Engineer: The target is a helix-turn-helix transcriptional regulator from Enterobacterales, possibly just one domain of it.

Target sequence: MRELRDDSLIDMKFIMEDSGFSDRYFYKHIQKGNFPPPIKYGRASKWLYGDYQAWKHRHISGIKKAS

Starting binder, a 94-residue minibinder: QSPAEQAASFIRRLGFHDPPVAEIFEYFLLKALREKGISASVLGKLDLSSPKDKRRIERIVDSAARIVRREGEDTDSAEFFSRMIKRQVRRALQ

Here is the predicted structure of the unmutated complex.
């Protein structure tokens, strides 16, 4: 697959494929202020790859680890 | 090769290339192996294309996911991670 950068634009289909969760899951988190709102490009909803990755990593950091 | 190195290599073979995700998965995978009494060296012997080994991988991953849900302090984060790793493993084994 082609290399993605933090400023690469992705869509909801990408996010659903990467996470395994539905669009309803993510729009619920947008509504709560937990997931970044989309960038509107015409009628399309886009996200920055770096913003999605940062959200994902913050979200899973709640799984506390002791080594 | 240490158990941690064996687990990390196995997780990479399953297509996990995002370091924060892979690190959390490694921790719980090793914990699952300890609970089942399985040596981490078994991971290197599993053939990802073998139907029998695919089922073994799924069972091991299911055990790790159960531990995540049991020990995760934040329920939503634990459910998110548990479902994400199980789905990604199943996709890798298709």
């Amino acid at each position: 697959m082609r290399e993605l950068r933090d400023d690469s634009l992705i869509d909801m289909k990408f996010i659903m494929e990467d996470s395994g969760f539905s669009d309803r899951y993510f729009y619920k988190h947008i509504q709560k202020g937990n997931f970044p709102p989309p960038i509107k490009y015409g009628r399309a909803s886009k996200w920055l790859y770096g913003d999605y990755q940062a959200w994902k990593h913050r979200h899973i950091s709640g799984i506390k680890k002791a080594s | 090769q240490s158990p941690a190195e064996q687990a990390a290599s196995f997780i990479r073979r399953l297509g996990f290339h995002d370091p924060p995700v892979a690190e959390i998965f490694e921790y719980f995978l090793l914990k699952a192996l300890r609970e089942k009494g399985i040596s981490a060296s078994v991971l290197g012997k599993l053939d990802l294309s073998s139907p029998k080994d695919k089922r073994r991988i799924e069972r091991i991953v299911d055990s790790a996911a159960r531990i995540v849900r049991r020990e995760g302090e934040d329920t939503d984060s634990a459910e998110f991670f548990s479902r994400m790793i199980k789905r990604q493993v199943r996709r890798a084994l298709q």

Where does it sit?

Analyst: Against a largely helical site that includes the target's E17 to F21, Y25, F26 and much of Q53 to I63. The binder meets it with helices 2 and 5 and one loop. All the structures and binding effects here are model predictions, not experimental findings.

Engineer: The first design changes the binder with Y27->A and S77->A. How is predicted binding affected?

Analyst: Positively, and this becomes the baseline. Position 27 has no stable target contact either way. In helix 5, A77 gives up serine's contacts with target H59, including a backbone hydrogen bond, but stays against I63. Binder M84 also reaches target K56. Alanine suits helices and nonpolar neighbours, though neither mutation can be credited alone.

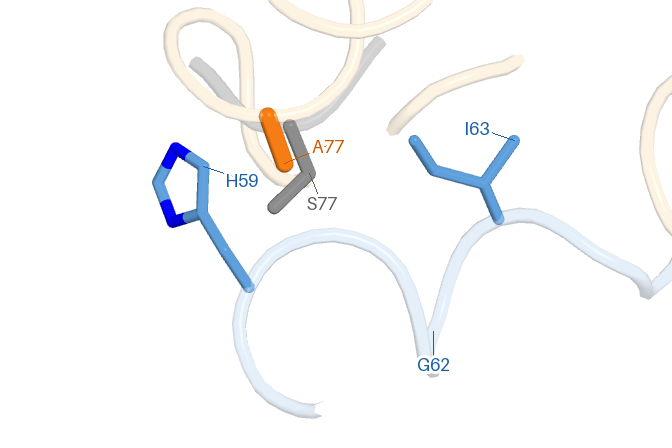
S77->A near target H59, G62 and I63, with the old side chain gray, the new one orange and target residues blue. Each close-up shows one of several predicted models, with close polar atoms joined by dashes; the text goes by what most predictions agree on, which may be fewer bonds.

Engineer: Up, down or flat for A77->L?

Analyst: Sharply down, by prediction. Alanine rests against target I63, whereas the leucine design cannot be placed reliably on the target. There is probably too little room for the larger side chain.

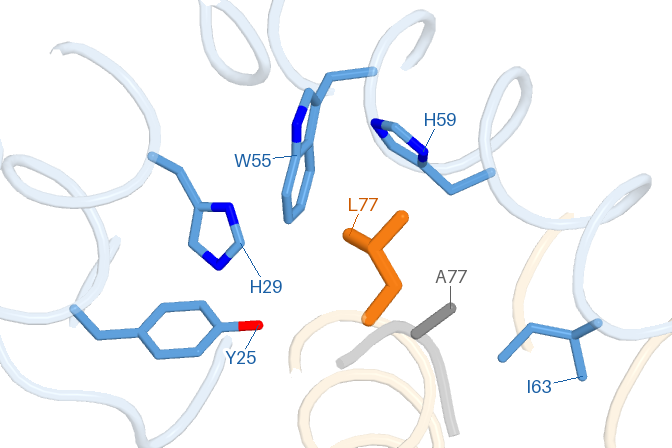
A77->L amid target Y25, H29, W55, H59 and I63.

Engineer: Does I24->R, in helix 2, favour or disfavour binding?

Analyst: It strongly disfavours predicted binding. Isoleucine lies against target I60 and K64. Arginine instead meets target K65, putting two positive charges together. Binder D76 also loses its hydrogen bond to target H29, and binder F80 its contact with target F26. Repulsion and lost nonpolar contact likely both contribute.

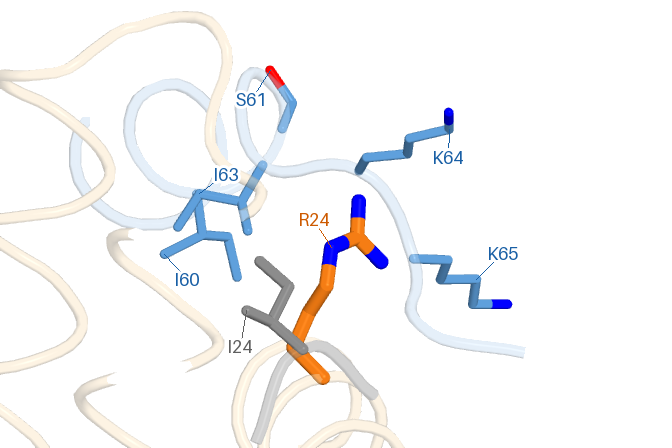
I24->R beside target I60, I63, K64 and K65.

Engineer: I'm thinking about K31->R with F80->E. Worth it?

Analyst: Probably not; binding is predicted to fall steeply, and no dependable pose emerges. Binder K31 only grazes target A66 and S67, but F80, in helix 5, fills a pocket of target S19, F21, Y25, F26, W55, K56, H59 and I60. Burying a charge among those rings is the likelier problem, though the pair doesn't isolate it.

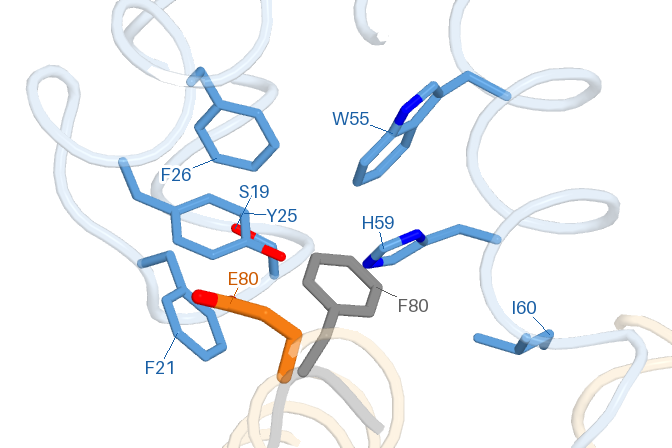
F80->E, overlaid on the earlier design's pose, among target F21, Y25, F26, W55, H59 and I60.

Engineer: Your verdict on I24->V: tighter, looser or the same?

Analyst: Looser, in the model. Valine keeps the contact with target K64 but, one carbon smaller, no longer reaches I60. Arginine loses that contact too, which suggests it matters.

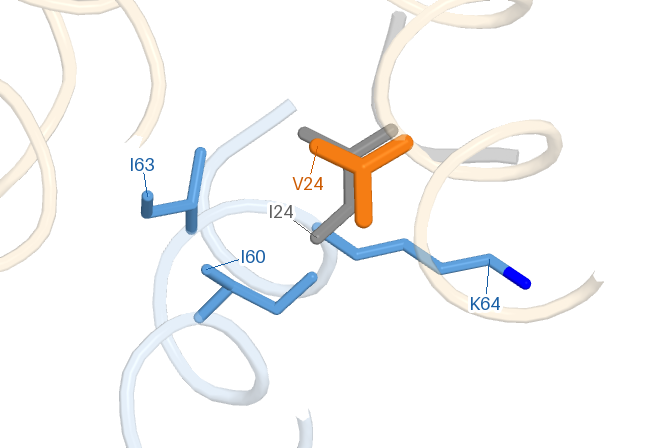
I24->V next to target I60, I63 and K64.

Engineer: What do D76->G and R91->Q together do to binding?

Analyst: The predicted effect is strongly negative. In the baseline, binder D76 hydrogen-bonds to target Y25, H29 and H59, and binder R91 to the backbone of target E17. With both helix 5 residues replaced, the pose is uncertain. Glycine has no side chain for those bonds and can destabilise a helix, but either mutation could be responsible.

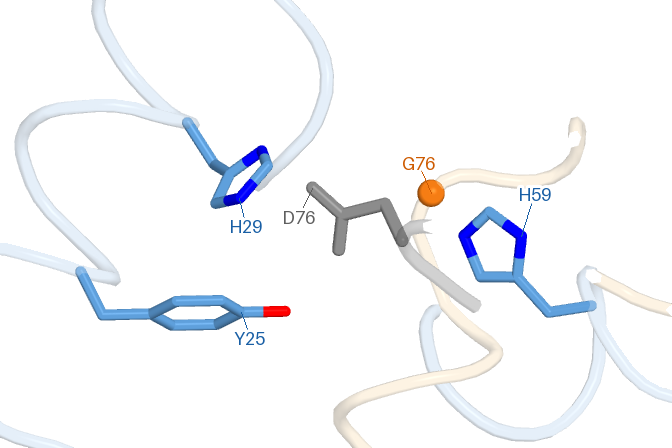
D76->G facing target Y25, H29 and H59.

Engineer: Which way does binding move with D76->S and F80->L?

Analyst: Far down, the model says. Serine merely brushes target Y25 and H59, without aspartate's hydrogen bonds. Leucine keeps target F21, W55 and H59 but misses the rest of the pocket. Binder Q88 also loses its bond to the backbone of target D18. Both replacements seem too small, though their effects can't be separated.

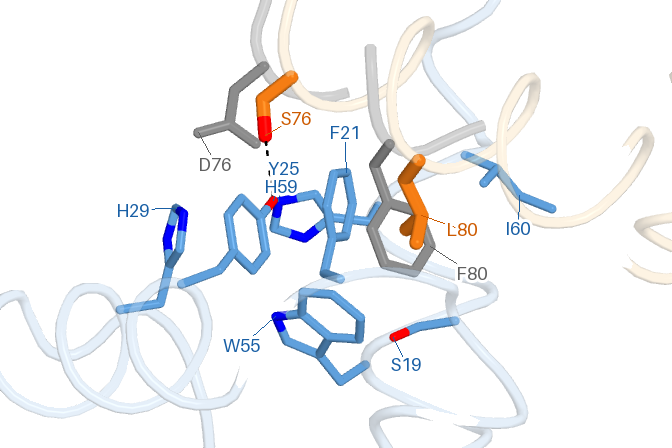
F80->L and D76->S with target F21, Y25, H29, W55, H59 and I60.

Engineer: Does Q6->R help or hinder binding?

Analyst: Neither, as predicted. This helix 1 position has no lasting target contact as glutamine or arginine. The baseline still carries only the mutations at 27 and 77.

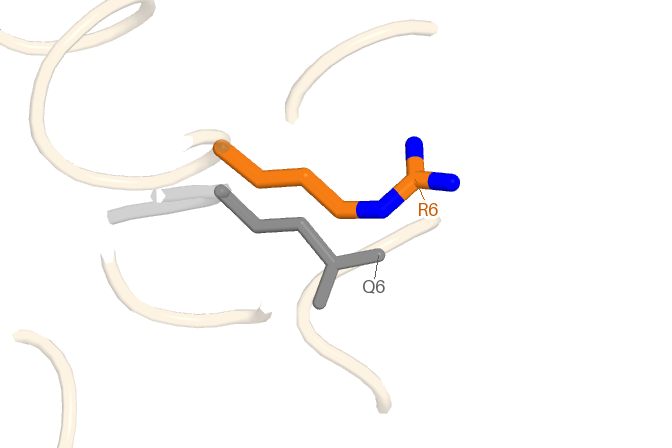
Q6->R, with no target residue close enough to draw.

Engineer: Is R87->N, in helix 5, worth making?

Analyst: Probably, yes. A gain in binding is predicted, and it joins the baseline. Like arginine, asparagine hydrogen-bonds to the backbone of target E17 and lies against G20, but it also contacts S19. A short amide may nestle against this turn better than a long, flexible side chain.

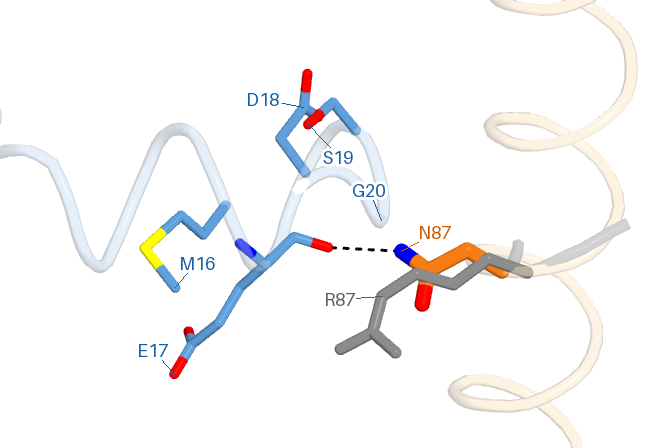
R87->N alongside target E17, D18, S19 and G20.

Engineer: Tighter, looser or unchanged with D18->F, in the binder's loop?

Analyst: Looser, according to the prediction. Aspartate hydrogen-bonds to target Q53 and H57 and forms a salt bridge with K56. Phenylalanine touches the same residues but makes none of those bonds, and binder M84 loses target K56. This patch appears to want polar partnering more than bulk.

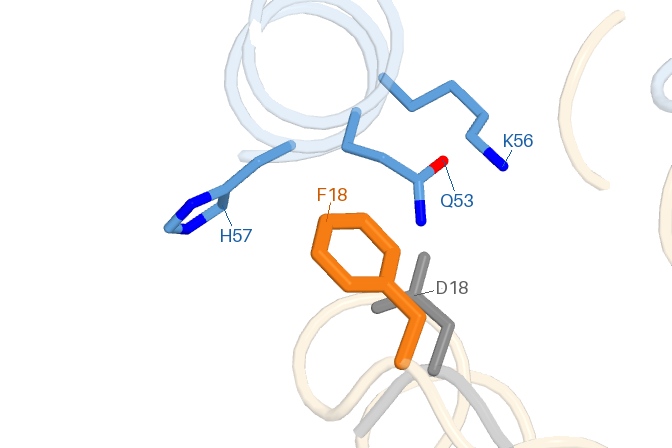
D18->F against target Q53, K56 and H57.

Engineer: How does binding respond to E71->K, in helix 4?

Analyst: Positively, in the model, so it enters the baseline. Glutamate has no consistent target contact, while lysine lies against target A66. Binder E23 gains a salt bridge to target K64, and binder F28 and K31 contact target S67. The target's tail may settle more fully against the binder, although the contacts don't show why reversing the charge does that.

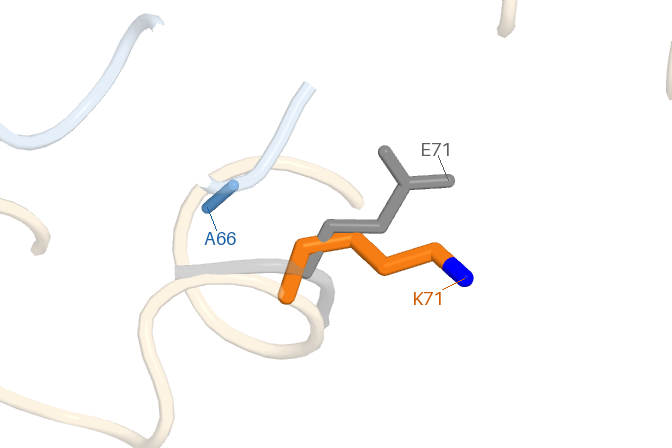
E71->K near target A66.

Engineer: Up, down or flat for D18->S with Q88->R?

Analyst: Predicted binding goes far down, with no trustworthy placement. In the baseline, binder D18 bonds to target Q53, K56 and H57, while binder Q88 hydrogen-bonds to the side chain and backbone of the target's own D18. Serine cannot make a salt bridge, and arginine may not fit where glutamine does, but the blame can't be divided.

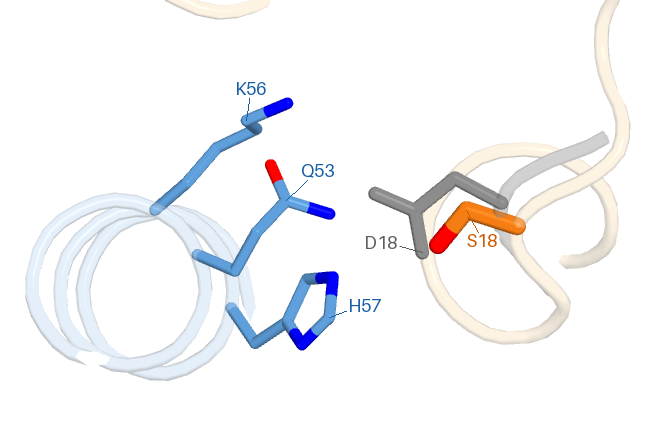
D18->S, overlaid on the earlier design's pose, near target Q53, K56 and H57.

Engineer: Would A27->L with D76->S favour binding or disfavour it?

Analyst: It is expected to disfavour it. Alanine at 27 skims target S67, and leucine only skims K64 and S67. Serine at 76 retains a hydrogen bond to target H59 but loses those to Y25 and H29. That loss is the plausible cause, though D76 is not changed alone here.

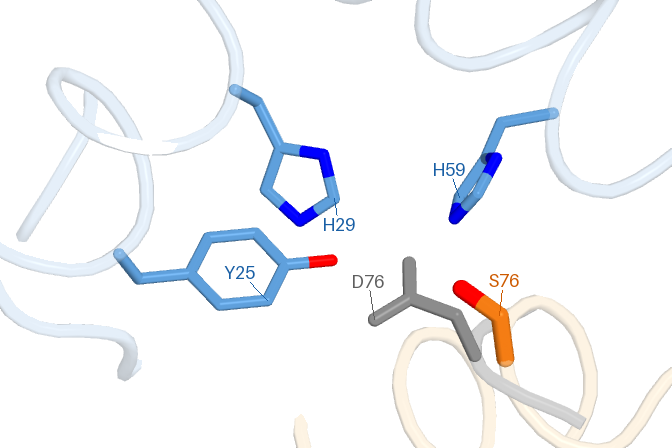
D76->S opposite target Y25, H29 and H59.

Engineer: I'm considering F80->A by itself. Worth it?

Analyst: Probably not; a large drop in binding is predicted, and the binder finds no convincing position. A methyl group would leave the pocket around target F21, Y25 and W55 mostly empty. This single mutation shows how heavily the modelled interface depends on F80.

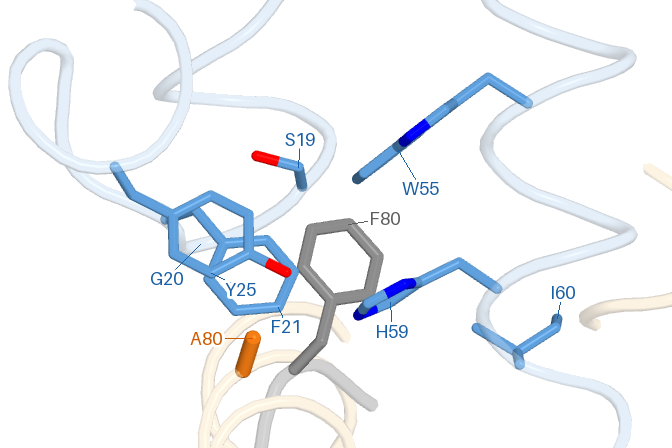
F80->A among target F21, Y25, W55, H59 and I60.

Engineer: And the verdict on F80->Q?

Analyst: Much looser in the prediction, again without a reliable pose. Glutamine has more reach than alanine, but its polar amide is presumably a poor substitute for a flat, nonpolar ring among the target's aromatic residues.

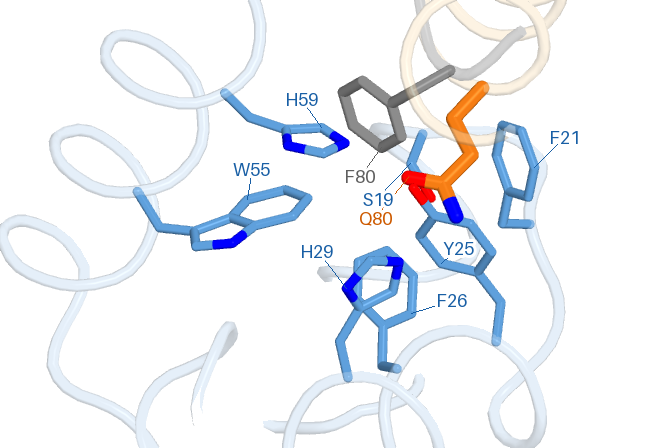
F80->Q, overlaid on the earlier design's pose, among target F21, Y25, F26, W55 and H59.

Engineer: How is binding affected by F80->W?

Analyst: Very negatively, the model indicates. Tryptophan keeps the pocket contacts except target F26, but the interface rearranges. Binder E73 replaces E23 in the salt bridge with target K64, and binder I24 picks up target K65. Binder F28 loses target S67, and binder K71 loses target A66. The larger ring may shift the whole fit, so being aromatic seems insufficient.

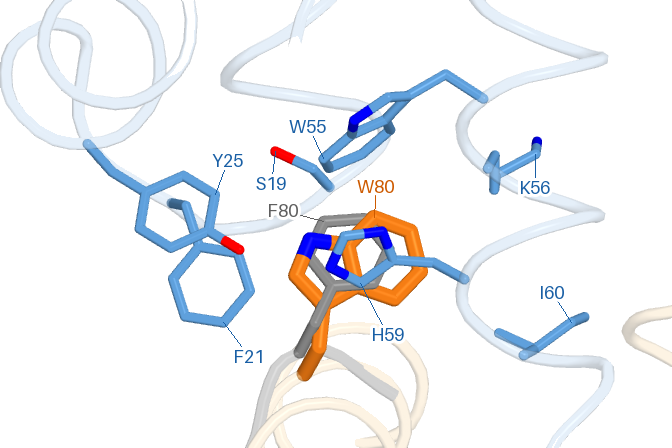
F80->W within target F21, Y25, W55, K56, H59 and I60.

Engineer: Does Q88->S send binding up, down or nowhere?

Analyst: Down, as computed. Glutamine hydrogen-bonds to the side chain and backbone of target D18, which serine scarcely reaches. Binder N87 also loses target S19. Serine is probably too short for the gap.

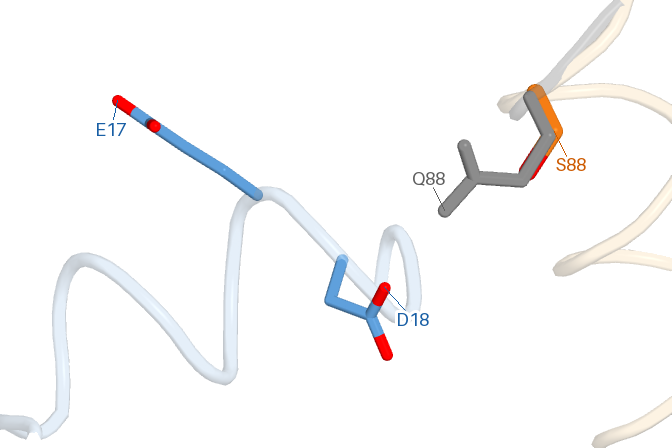
Q88->S by target E17 and D18.

Engineer: Which design comes out best overall?

Analyst: The one carrying Y27->A, S77->A, R87->N and E71->K. It is predicted to bind far better than the start, with a confidently modelled interface.

Final sequence: QSPAEQAASFIRRLGFHDPPVAEIFEAFLLKALREKGISASVLGKLDLSSPKDKRRIERIVDSAARIVRRKGEDTDAAEFFSRMIKNQVRRALQ

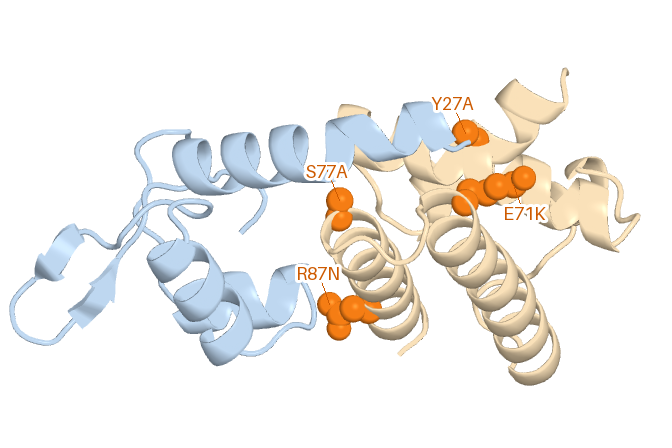
The final complex, with the target pale blue, the binder pale orange and side chains that differ from the start as orange spheres.

Engineer: So what does this target want from a binder?

Analyst: The predictions favour phenylalanine at binder position 80, filling the target's aromatic pocket; smaller, polar and larger replacements all fare much worse. Around it they favour closely fitted nonpolar residues: isoleucine at 24 reaching target I60, and a small alanine at 77 against I63. Binder F28, F81 and M84 add contact, though their importance is untested.

At the rim, they favour polar side chains of matching length. Binder D18 pairs with target Q53, K56 and H57, and D76 with target Y25, H29 and H59, although the evidence for D76 comes from paired mutations. Binder N87, Q88 and R91 hydrogen-bond along target E17 and D18. Lysine at 71 is favoured too, and comes with more contact along the target's tail.

The things to avoid are bulk at 77, a positive charge at 24 near target K65, shorter side chains at 24 or 88, and trading the binder's hydrogen bonds at 18 for nonpolar contact.